# Trying substitutions in a minibinder against a LuxR family regulator

The starting design is a helical minibinder of 86 residues, modelled with its third helix lying against a LuxR family transcriptional regulator from Loktanella.

Target sequence: MSDVTQMLKRLEHASGLAPAGYALAFHIRYTTPTFLLQAYPKAWTTYYSLHALVMADPTVSWGFSNDGSCRWSDLTDDPSRVMQRAAQHGLNYGIVCALETDGSRSFGSFARADREFTQDEIDELSEVLSELHDATKSVEDLSPEAIEALRGMSINYAKG

Starting binder sequence: MSEIKKLMKKVKKKIKEALKELEELARPIPSAKRKKLKEEIKELKEAVDDFAKDDDDDDDDDDQRLFQLQLLLKYIQMIIKDLKNE

The two are predicted to dock like this:
């Protein structure tokens, strides 16, 4: 099975578990290029950027500093009420997952509207992040088809 | 200029100021750790310059680019915070 087909299959699986979407940032230690795969509603992503919510978002602080997974409901330090603002856009429940290998860090959040994720669902989503982290570790190893597919799904460009 | 592009210009300025602060904090650090930090600062400066090149492409994902710049700024500020707490 091609590397593109595997990545798309894993993202489709994640969309099934997290129907409200996700935002996954890969390989942040180098800062360029960061792959950002995003499936949140456009209204939320525009609102988030215009208000610079990344600066106050407790999932971002957690993702930079921790490995593993954490439910959004367990993040207690949210003075800008980012979680309440996300809920106003249909992102009522979520998790943040993060890992670091060989000094390269990836993290992201997955959301659903209706209920908390079960532990089995958290484990599956964490594995999606891990598999994509490994698959995107070296852009040189990606097929041209994979790079074009990531560009089409992602707002980020795989530039050299 | 759109509101997003104006915000991107503002964030780029904040990133440059943050990198200057990071360079100043790196000066007293022991040479081995300082060398690794200097390489990271060089890569961060190049990343900011690469985002500047994309302004002319008139891309419809400007909010995504703004988010990426904001994430970069957040990362730099966390490094600065960690160095000040050592």
């Amino acid at each position: 099975m091609s590397d593109v087909t595997q990545m798309l299959k894993r993202l489709e699986h994640a969309s099934g578990l997290a129907p409200a979407g996700y935002a996954l940032a890969f390989h942040i230690r180098y800062t360029t290029p960061t792959f950002l795969l995003q499936a949140y509603p456009k209204a939320w992503t525009t609102y988030y950027s215009l208000h610079a919510l990344v600066m106050a978002d407790p999932t971002v602080s957690w993702g930079f500093s921790n490995d593993g997974s954490c439910r959004w409901s367990d993040l207690t330090d949210d003075p800008s009420r980012v979680m309440q603002r996300a809920a106003q856009h249909g992102l009522n429940y979520g998790i943040v997952c993060a890992l670091e290998t060989d000094g390269s860090r990836s993290f992201g959040s997955f959301a659903r509207a209706d209920r908390e994720f079960t532990q089995d669902e958290i484990d599956e989503l964490s594995e999606v992040l891990s598999e994509l982290h490994d698959a995107t570790k070296s852009v040189e190893d990606l097929s041209p088809e994979a790079i074009e597919a990531l560009r089409g799904m992602s707002i980020n460009y795989a530039k050299g | 200029m759109s509101e997003i592009k104006k915000l991107m210009k503002k964030v780029k300025k904040k990133i440059k100021e943050a990198l200057k602060e990071l360079e100043e904090l790196a000066r007293p650090i022991p040479s081995a750790k300082r060398k690794k930090l200097k390489e990271e600062i060089k890569e961060l400066k190049e990343a900011v310059d690469d985002f500047a090149k994309d302004d002319d492409d008139d891309d419809d994902d400007d909010d995504q680019r703004l988010f990426q710049l904001q994430l970069l700024l957040k990362y730099i500020q966390m490094i600065i915070k960690d160095l000040k707490n050592e």

Along that helix, binder Phe67, Leu71, Leu73, Tyr75 and Met78 cover a largely hydrophobic target surface that includes Tyr48, Val54, Met55 and Phe64. Binder Asp63 forms a salt bridge with target Lys42, while Gln70 and Lys74 hydrogen-bond to the target's backbone. The binder's first helix touches target Leu50, and its second touches target Thr31.

No binder here has been made or tested, and all structures and binding effects are computed. Each trial alters the best design so far, called the parent sequence.

## Trial 1: Gln64Asp

Binder Gln64, in the third helix, packs against target Ile155. The predicted interface with Asp here is about as good as that of the parent sequence, which stays. The shorter side chain only grazes target Gln38 and Ser154, suggesting that the original contact contributes little.

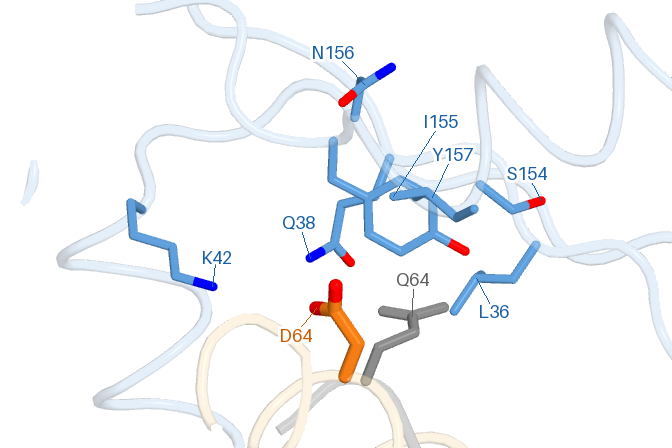
Gln64Asp near target Gln38, Ser154 and Ile155, with the old side chain gray, the new one orange and target residues blue. Throughout, dashed lines are the polar contacts of just the one model drawn; the text counts only contacts that most of the models share.

## Trial 2: Lys10Ala

Binder Lys10, in the first helix, has no lasting contact with the target. The Lys10Ala mutant is expected to bind much as the parent sequence does, and is not kept. Alanine makes no contact either, which probably explains the indifference.

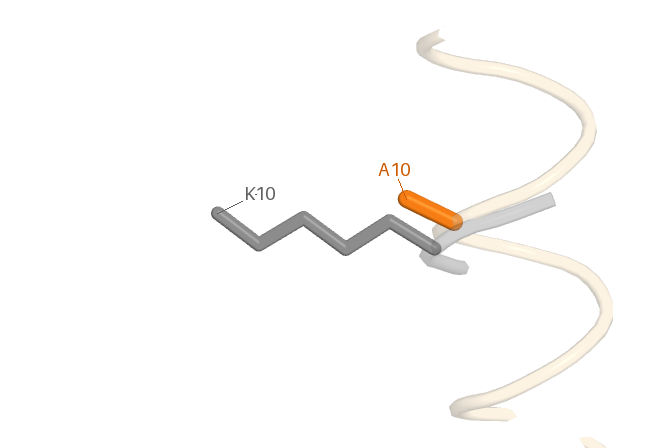
Lys10Ala, with no target residue near enough to draw.

## Trial 3: Lys74Leu

Binder Lys74 hydrogen-bonds to the backbone of target Met55 and lies against Met55 and Phe64. The Lys74Leu variant is predicted to bind less strongly and is dropped. Leucine finds no stable partner, and the binder shifts. Lysine offers a long hydrocarbon stem tipped with a hydrogen-bond donor, and this site seems to use both.

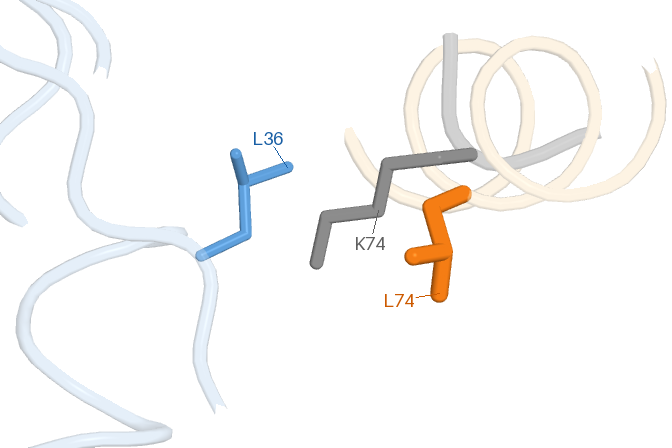
Lys74Leu and target Leu36, with the parent binder overlaid on the variant's pose.

## Trial 4: Tyr75Thr

Binder Tyr75 rests on target Phe64. The modelled interface for Tyr75Thr is better, making this the new parent sequence. Threonine still reaches Phe64, while binder Glu40 gains a contact with target Tyr30 and binder Leu71 leaves target Val54. The smaller side chain may let the helices settle more comfortably.

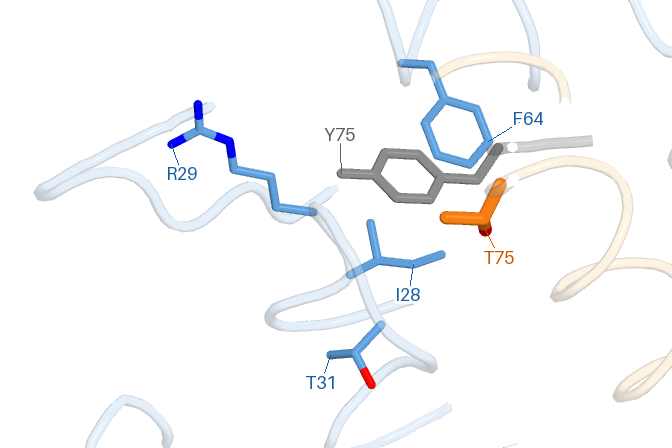
Tyr75Thr among target Ile28, Arg29, Thr31 and Phe64.

## Trial 5: Leu71Phe

Binder Leu71 now sits against target Ile28 and Phe64. The Leu71Phe mutant should, by prediction, bind about as avidly as the parent sequence, so leucine stays. The ring meets target Ala25, Ile28, Pro33 and Phe107. This hydrophobic patch apparently accepts a larger group without rewarding it.

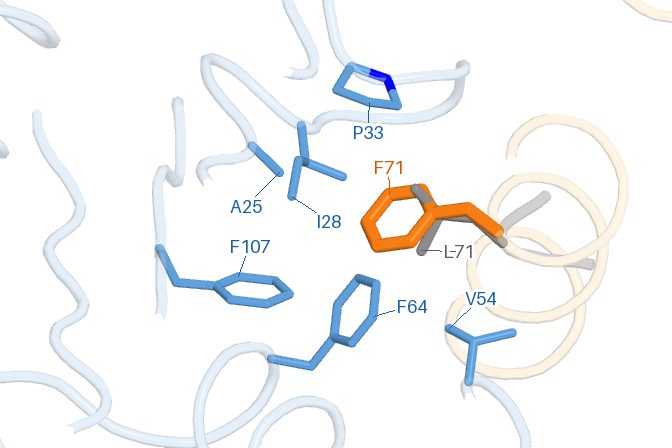
Leu71Phe among target Ala25, Ile28, Pro33, Phe64 and Phe107.

## Trial 6: Gln70Leu, Leu73Ala and Met78Tyr

Binder Gln70 hydrogen-bonds to the backbone of target Ser49 and touches Ala52 and Val54. Binder Leu73 covers target Met55, and binder Met78 meets target Phe64. This variant is predicted to bind far less strongly and is discarded.

Leu70 keeps the packing but cannot make the hydrogen bond, Ala73 loses Met55, and the pose shifts. Tyr78 retains Phe64 and adds a hydrogen bond to target Ser61. The losses plausibly outweigh that gain, though no single substitution can be blamed.

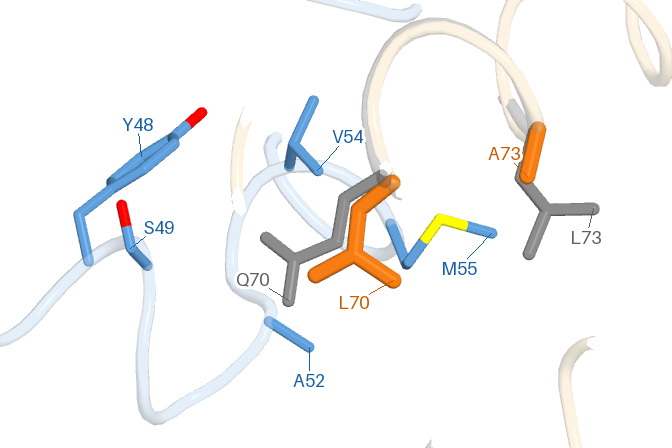
Gln70Leu and Leu73Ala near target Ser49, Ala52, Val54 and Met55.

## Trial 7: Asp50Tyr, Phe51Asn and Thr75Val

Binder Asp50 and Phe51, in the second helix, make no persistent target contact, while Thr75 touches target Phe64. The computed interface is far worse, and the parent sequence stands. Tyr50 and Asn51 remain clear of the target and Val75 still meets Phe64, so the contacts do not explain the drop.

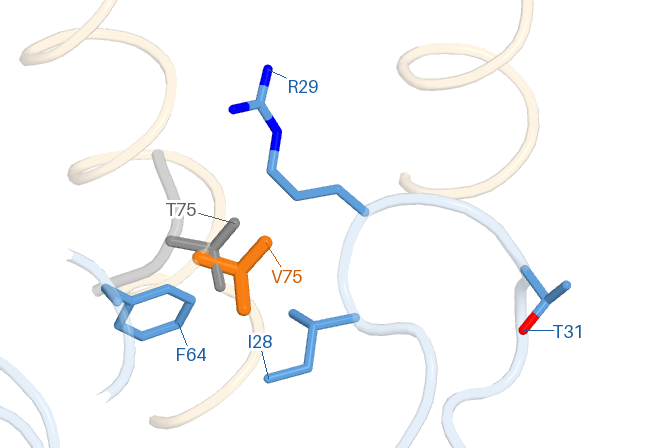
Thr75Val beside target Ile28, Arg29, Thr31 and Phe64.

## Trial 8: Glu43Ile, Leu71Glu and Lys74Gln

Binder Glu43 brushes target Thr31, and Leu71 contacts target Ile28 and Phe64. Binder Lys74 bonds to the backbone of target Met55 and packs against Met55 and Val60. This mutant is expected to bind much less avidly and is set aside.

The binder adopts a different pose, with Ile43 grazing target Ala52, Glu71 against target Val54 and Gln74 left without a steady partner. Placing a charge on a hydrophobic patch and losing the lysine's bond are both plausible causes.

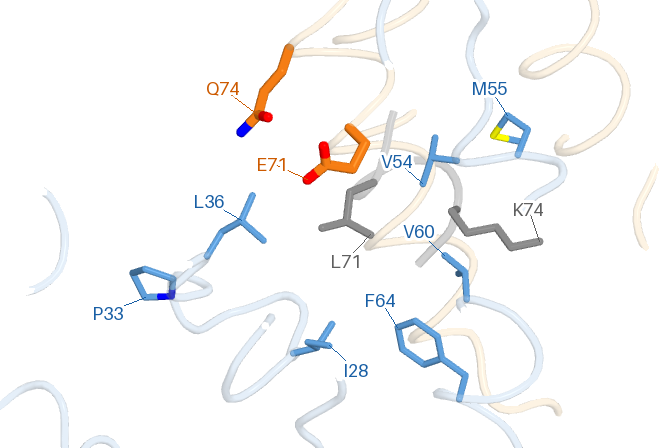
Leu71Glu and Lys74Gln near target Ile28, Val54, Met55, Val60 and Phe64.

## Trial 9: Leu66Ala

Binder Leu66, in the third helix, leans on target Ser49. The Leu66Ala variant is predicted to bind less strongly, so leucine stays. Alanine hardly reaches Ser49, and the binder moves, with its Glu40 trading target Tyr30 for Thr31. Leucine's bulk probably helps seat the helix.

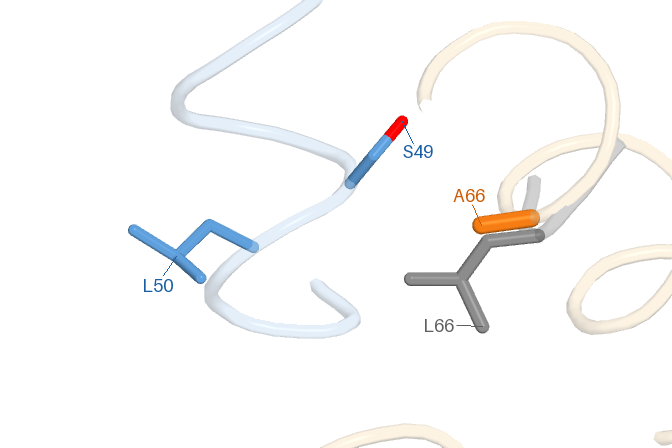
Leu66Ala beside target Ser49 and Leu50.

## Trial 10: Phe51Trp

Binder Phe51 has no regular partner on the target. The modelled interface for Phe51Trp roughly equals that of the parent sequence, which is retained. Tryptophan makes no steady contact either, so its extra surface seems to go unused.

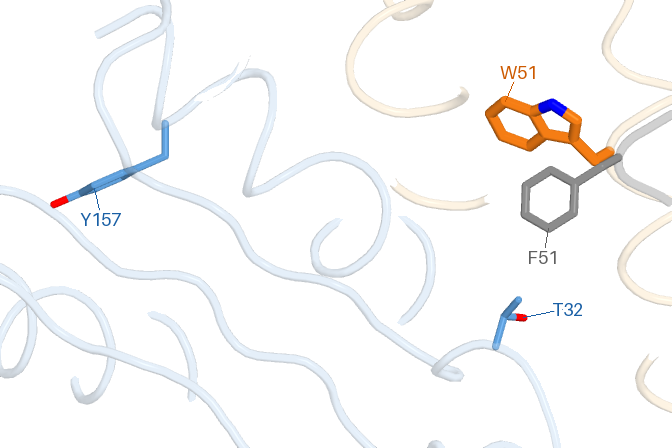
Phe51Trp with target Thr32 and Tyr157.

## Trial 11: Leu44Ile, Gln70Asn and Gln77His

Binder Leu44 and Gln77 lightly touch target Thr31 and Met55, respectively, while Gln70 bonds to the backbone of target Ser49. This mutant is expected to bind less avidly and is not carried forward.

Ile44 loses its light contact, His77 still brushes Met55, and Asn70 loses the hydrogen bond and most of the packing. Asparagine has the same amide as glutamine on a shorter stem, so lost reach is a likely cause, although it is not tested alone.

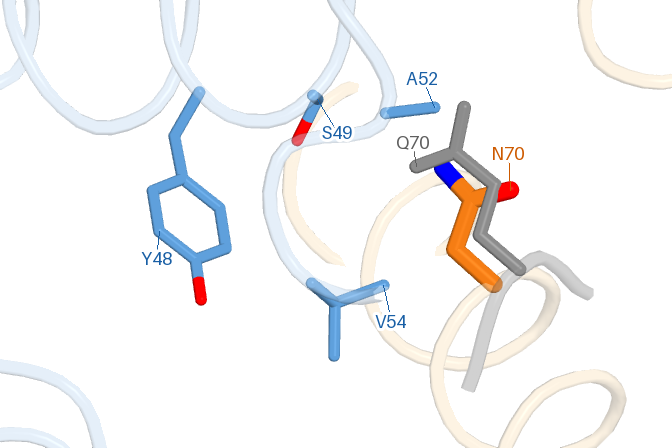
Gln70Asn near target Tyr48, Ser49, Ala52 and Val54.

## Trial 12: Leu66Glu, Lys74Gln and Ile79Leu

Binder Leu66 rests on target Ser49, Lys74 engages target Met55 and Val60, and Ile79 has no stable target contact. The variant is predicted to bind far less strongly and is dropped.

In a different pose, Glu66 skims target Thr31, Gln74 skims target Tyr157 and Ala158, and Leu79 remains uninvolved. Positions 66 and 74 have each suffered from single substitutions, so disturbing both probably unseats the helix.

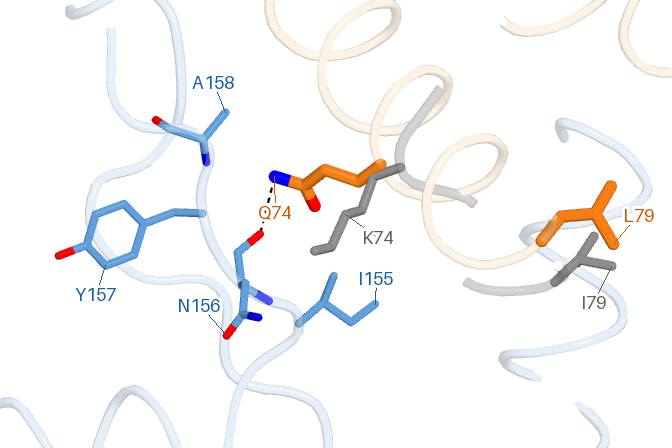
Lys74Gln and Ile79Leu near target Tyr157 and Ala158, with the parent binder overlaid on the variant's pose.

## Trial 13: Asp63Val, Gln68Met and Met78Phe

Binder Asp63 pairs with target Lys42 and hydrogen-bonds to Thr46. Binder Gln68 touches target Leu36, and Met78 touches target Phe64. The computed interface is about level with that of the parent sequence, which stays.

Val63 gives up both polar interactions, Met68 moves to target Thr32 and Pro33, and Phe78 keeps Phe64. Either the salt bridge matters little or the other substitutions offset its loss.

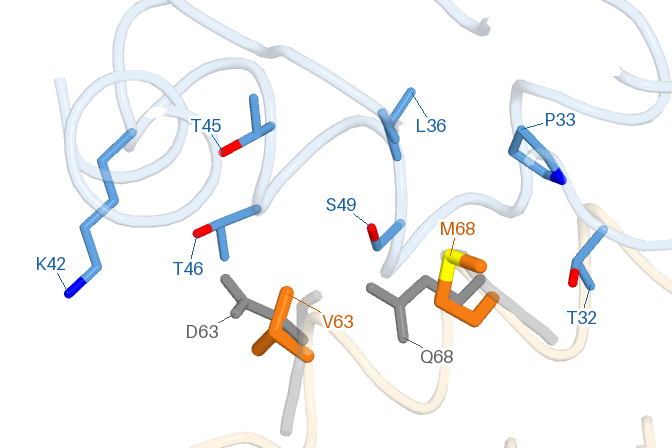
Asp63Val and Gln68Met near target Thr32, Pro33, Leu36, Lys42 and Thr46.

## Trial 14: Lys36His, Asp50Glu and Gln64Asp

Binder Lys36 and Asp50 have no lasting target contacts, and Gln64 now only grazes target Gln38 and Ile155. This mutant is expected to bind more avidly and becomes the parent sequence.

His36 and Glu50 stay off the target, while Asp64 packs against target Ile155 and Tyr157 and hydrogen-bonds to Tyr157. Elsewhere, binder Ala47 gains a contact with target Tyr30 as Glu40 loses one. The new bond may help, but Gln64Asp alone made no clear difference in the starting design, so the credit belongs to the combination.

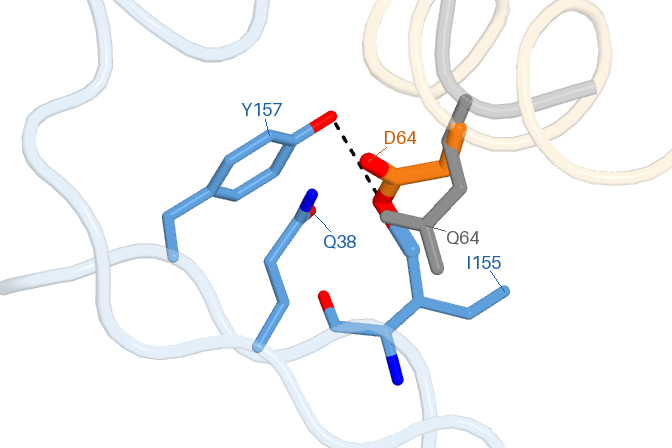
Gln64Asp beside target Gln38, Ile155 and Tyr157.

## Trial 15: Leu44Ser

Binder Leu44, in the second helix, now packs against target Tyr30. The Leu44Ser variant is predicted to bind less strongly, so leucine stays. Serine makes only glancing contact with target Tyr30 and Thr31, the pose shifts, and binder Ala47 also leaves Tyr30. A small polar group probably covers the aromatic ring too poorly.

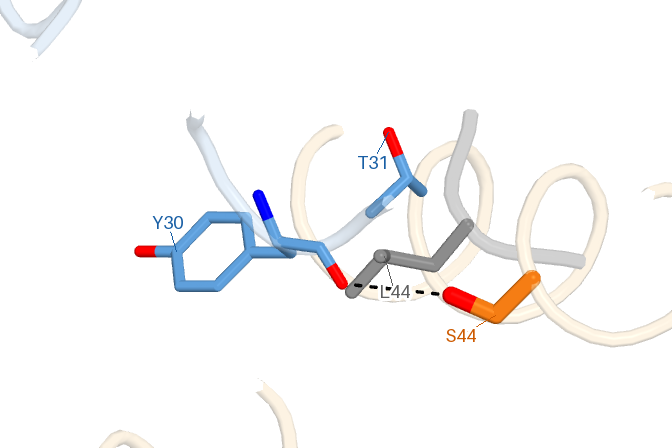
Leu44Ser beside target Tyr30 and Thr31.

## The resulting design

The best design comes from trial 14 and carries Lys36His, Asp50Glu, Gln64Asp and Tyr75Thr. Its interface is modelled with confidence and predicted to be far better than the starting one.

Final binder sequence: MSEIKKLMKKVKKKIKEALKELEELARPIPSAKRKHLKEEIKELKEAVDEFAKDDDDDDDDDDDRLFQLQLLLKTIQMIIKDLKNE

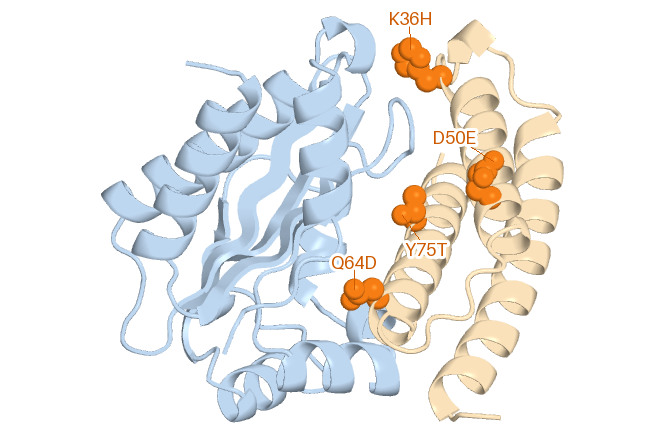
The whole final complex, with the target pale blue, the binder pale orange and side chains that differ from the start as orange spheres.

## What this target wants from a binder

The predictions favor a helix that combines hydrophobic packing with long side chains reaching the target's backbone. Binder Lys74, bonded to target Met55, has the clearest support, since every variant lacking it fares worse and changes pose. Gln70, bonded to target Ser49, also appears valuable, though it is only replaced alongside other residues.

Around these, the models favor leucine at binder position 66 against target Ser49 and at 44 against target Tyr30. Position 71 accepts leucine or phenylalanine, and threonine is preferred to tyrosine at 75, beside target Phe64. Binder Phe67, Leu73 and Met78 add hydrophobic cover, but none is tested alone. Asp64 can bond to target Tyr157, with a predicted gain seen only in combination, while the salt bridge from binder Asp63 may be dispensable.

The predictions argue against shortening the side chains at binder positions 70 and 74, shrinking those at 44 and 66 and, less certainly, placing a charge at 71. Extra bulk at 51 or 71 brings no predicted benefit.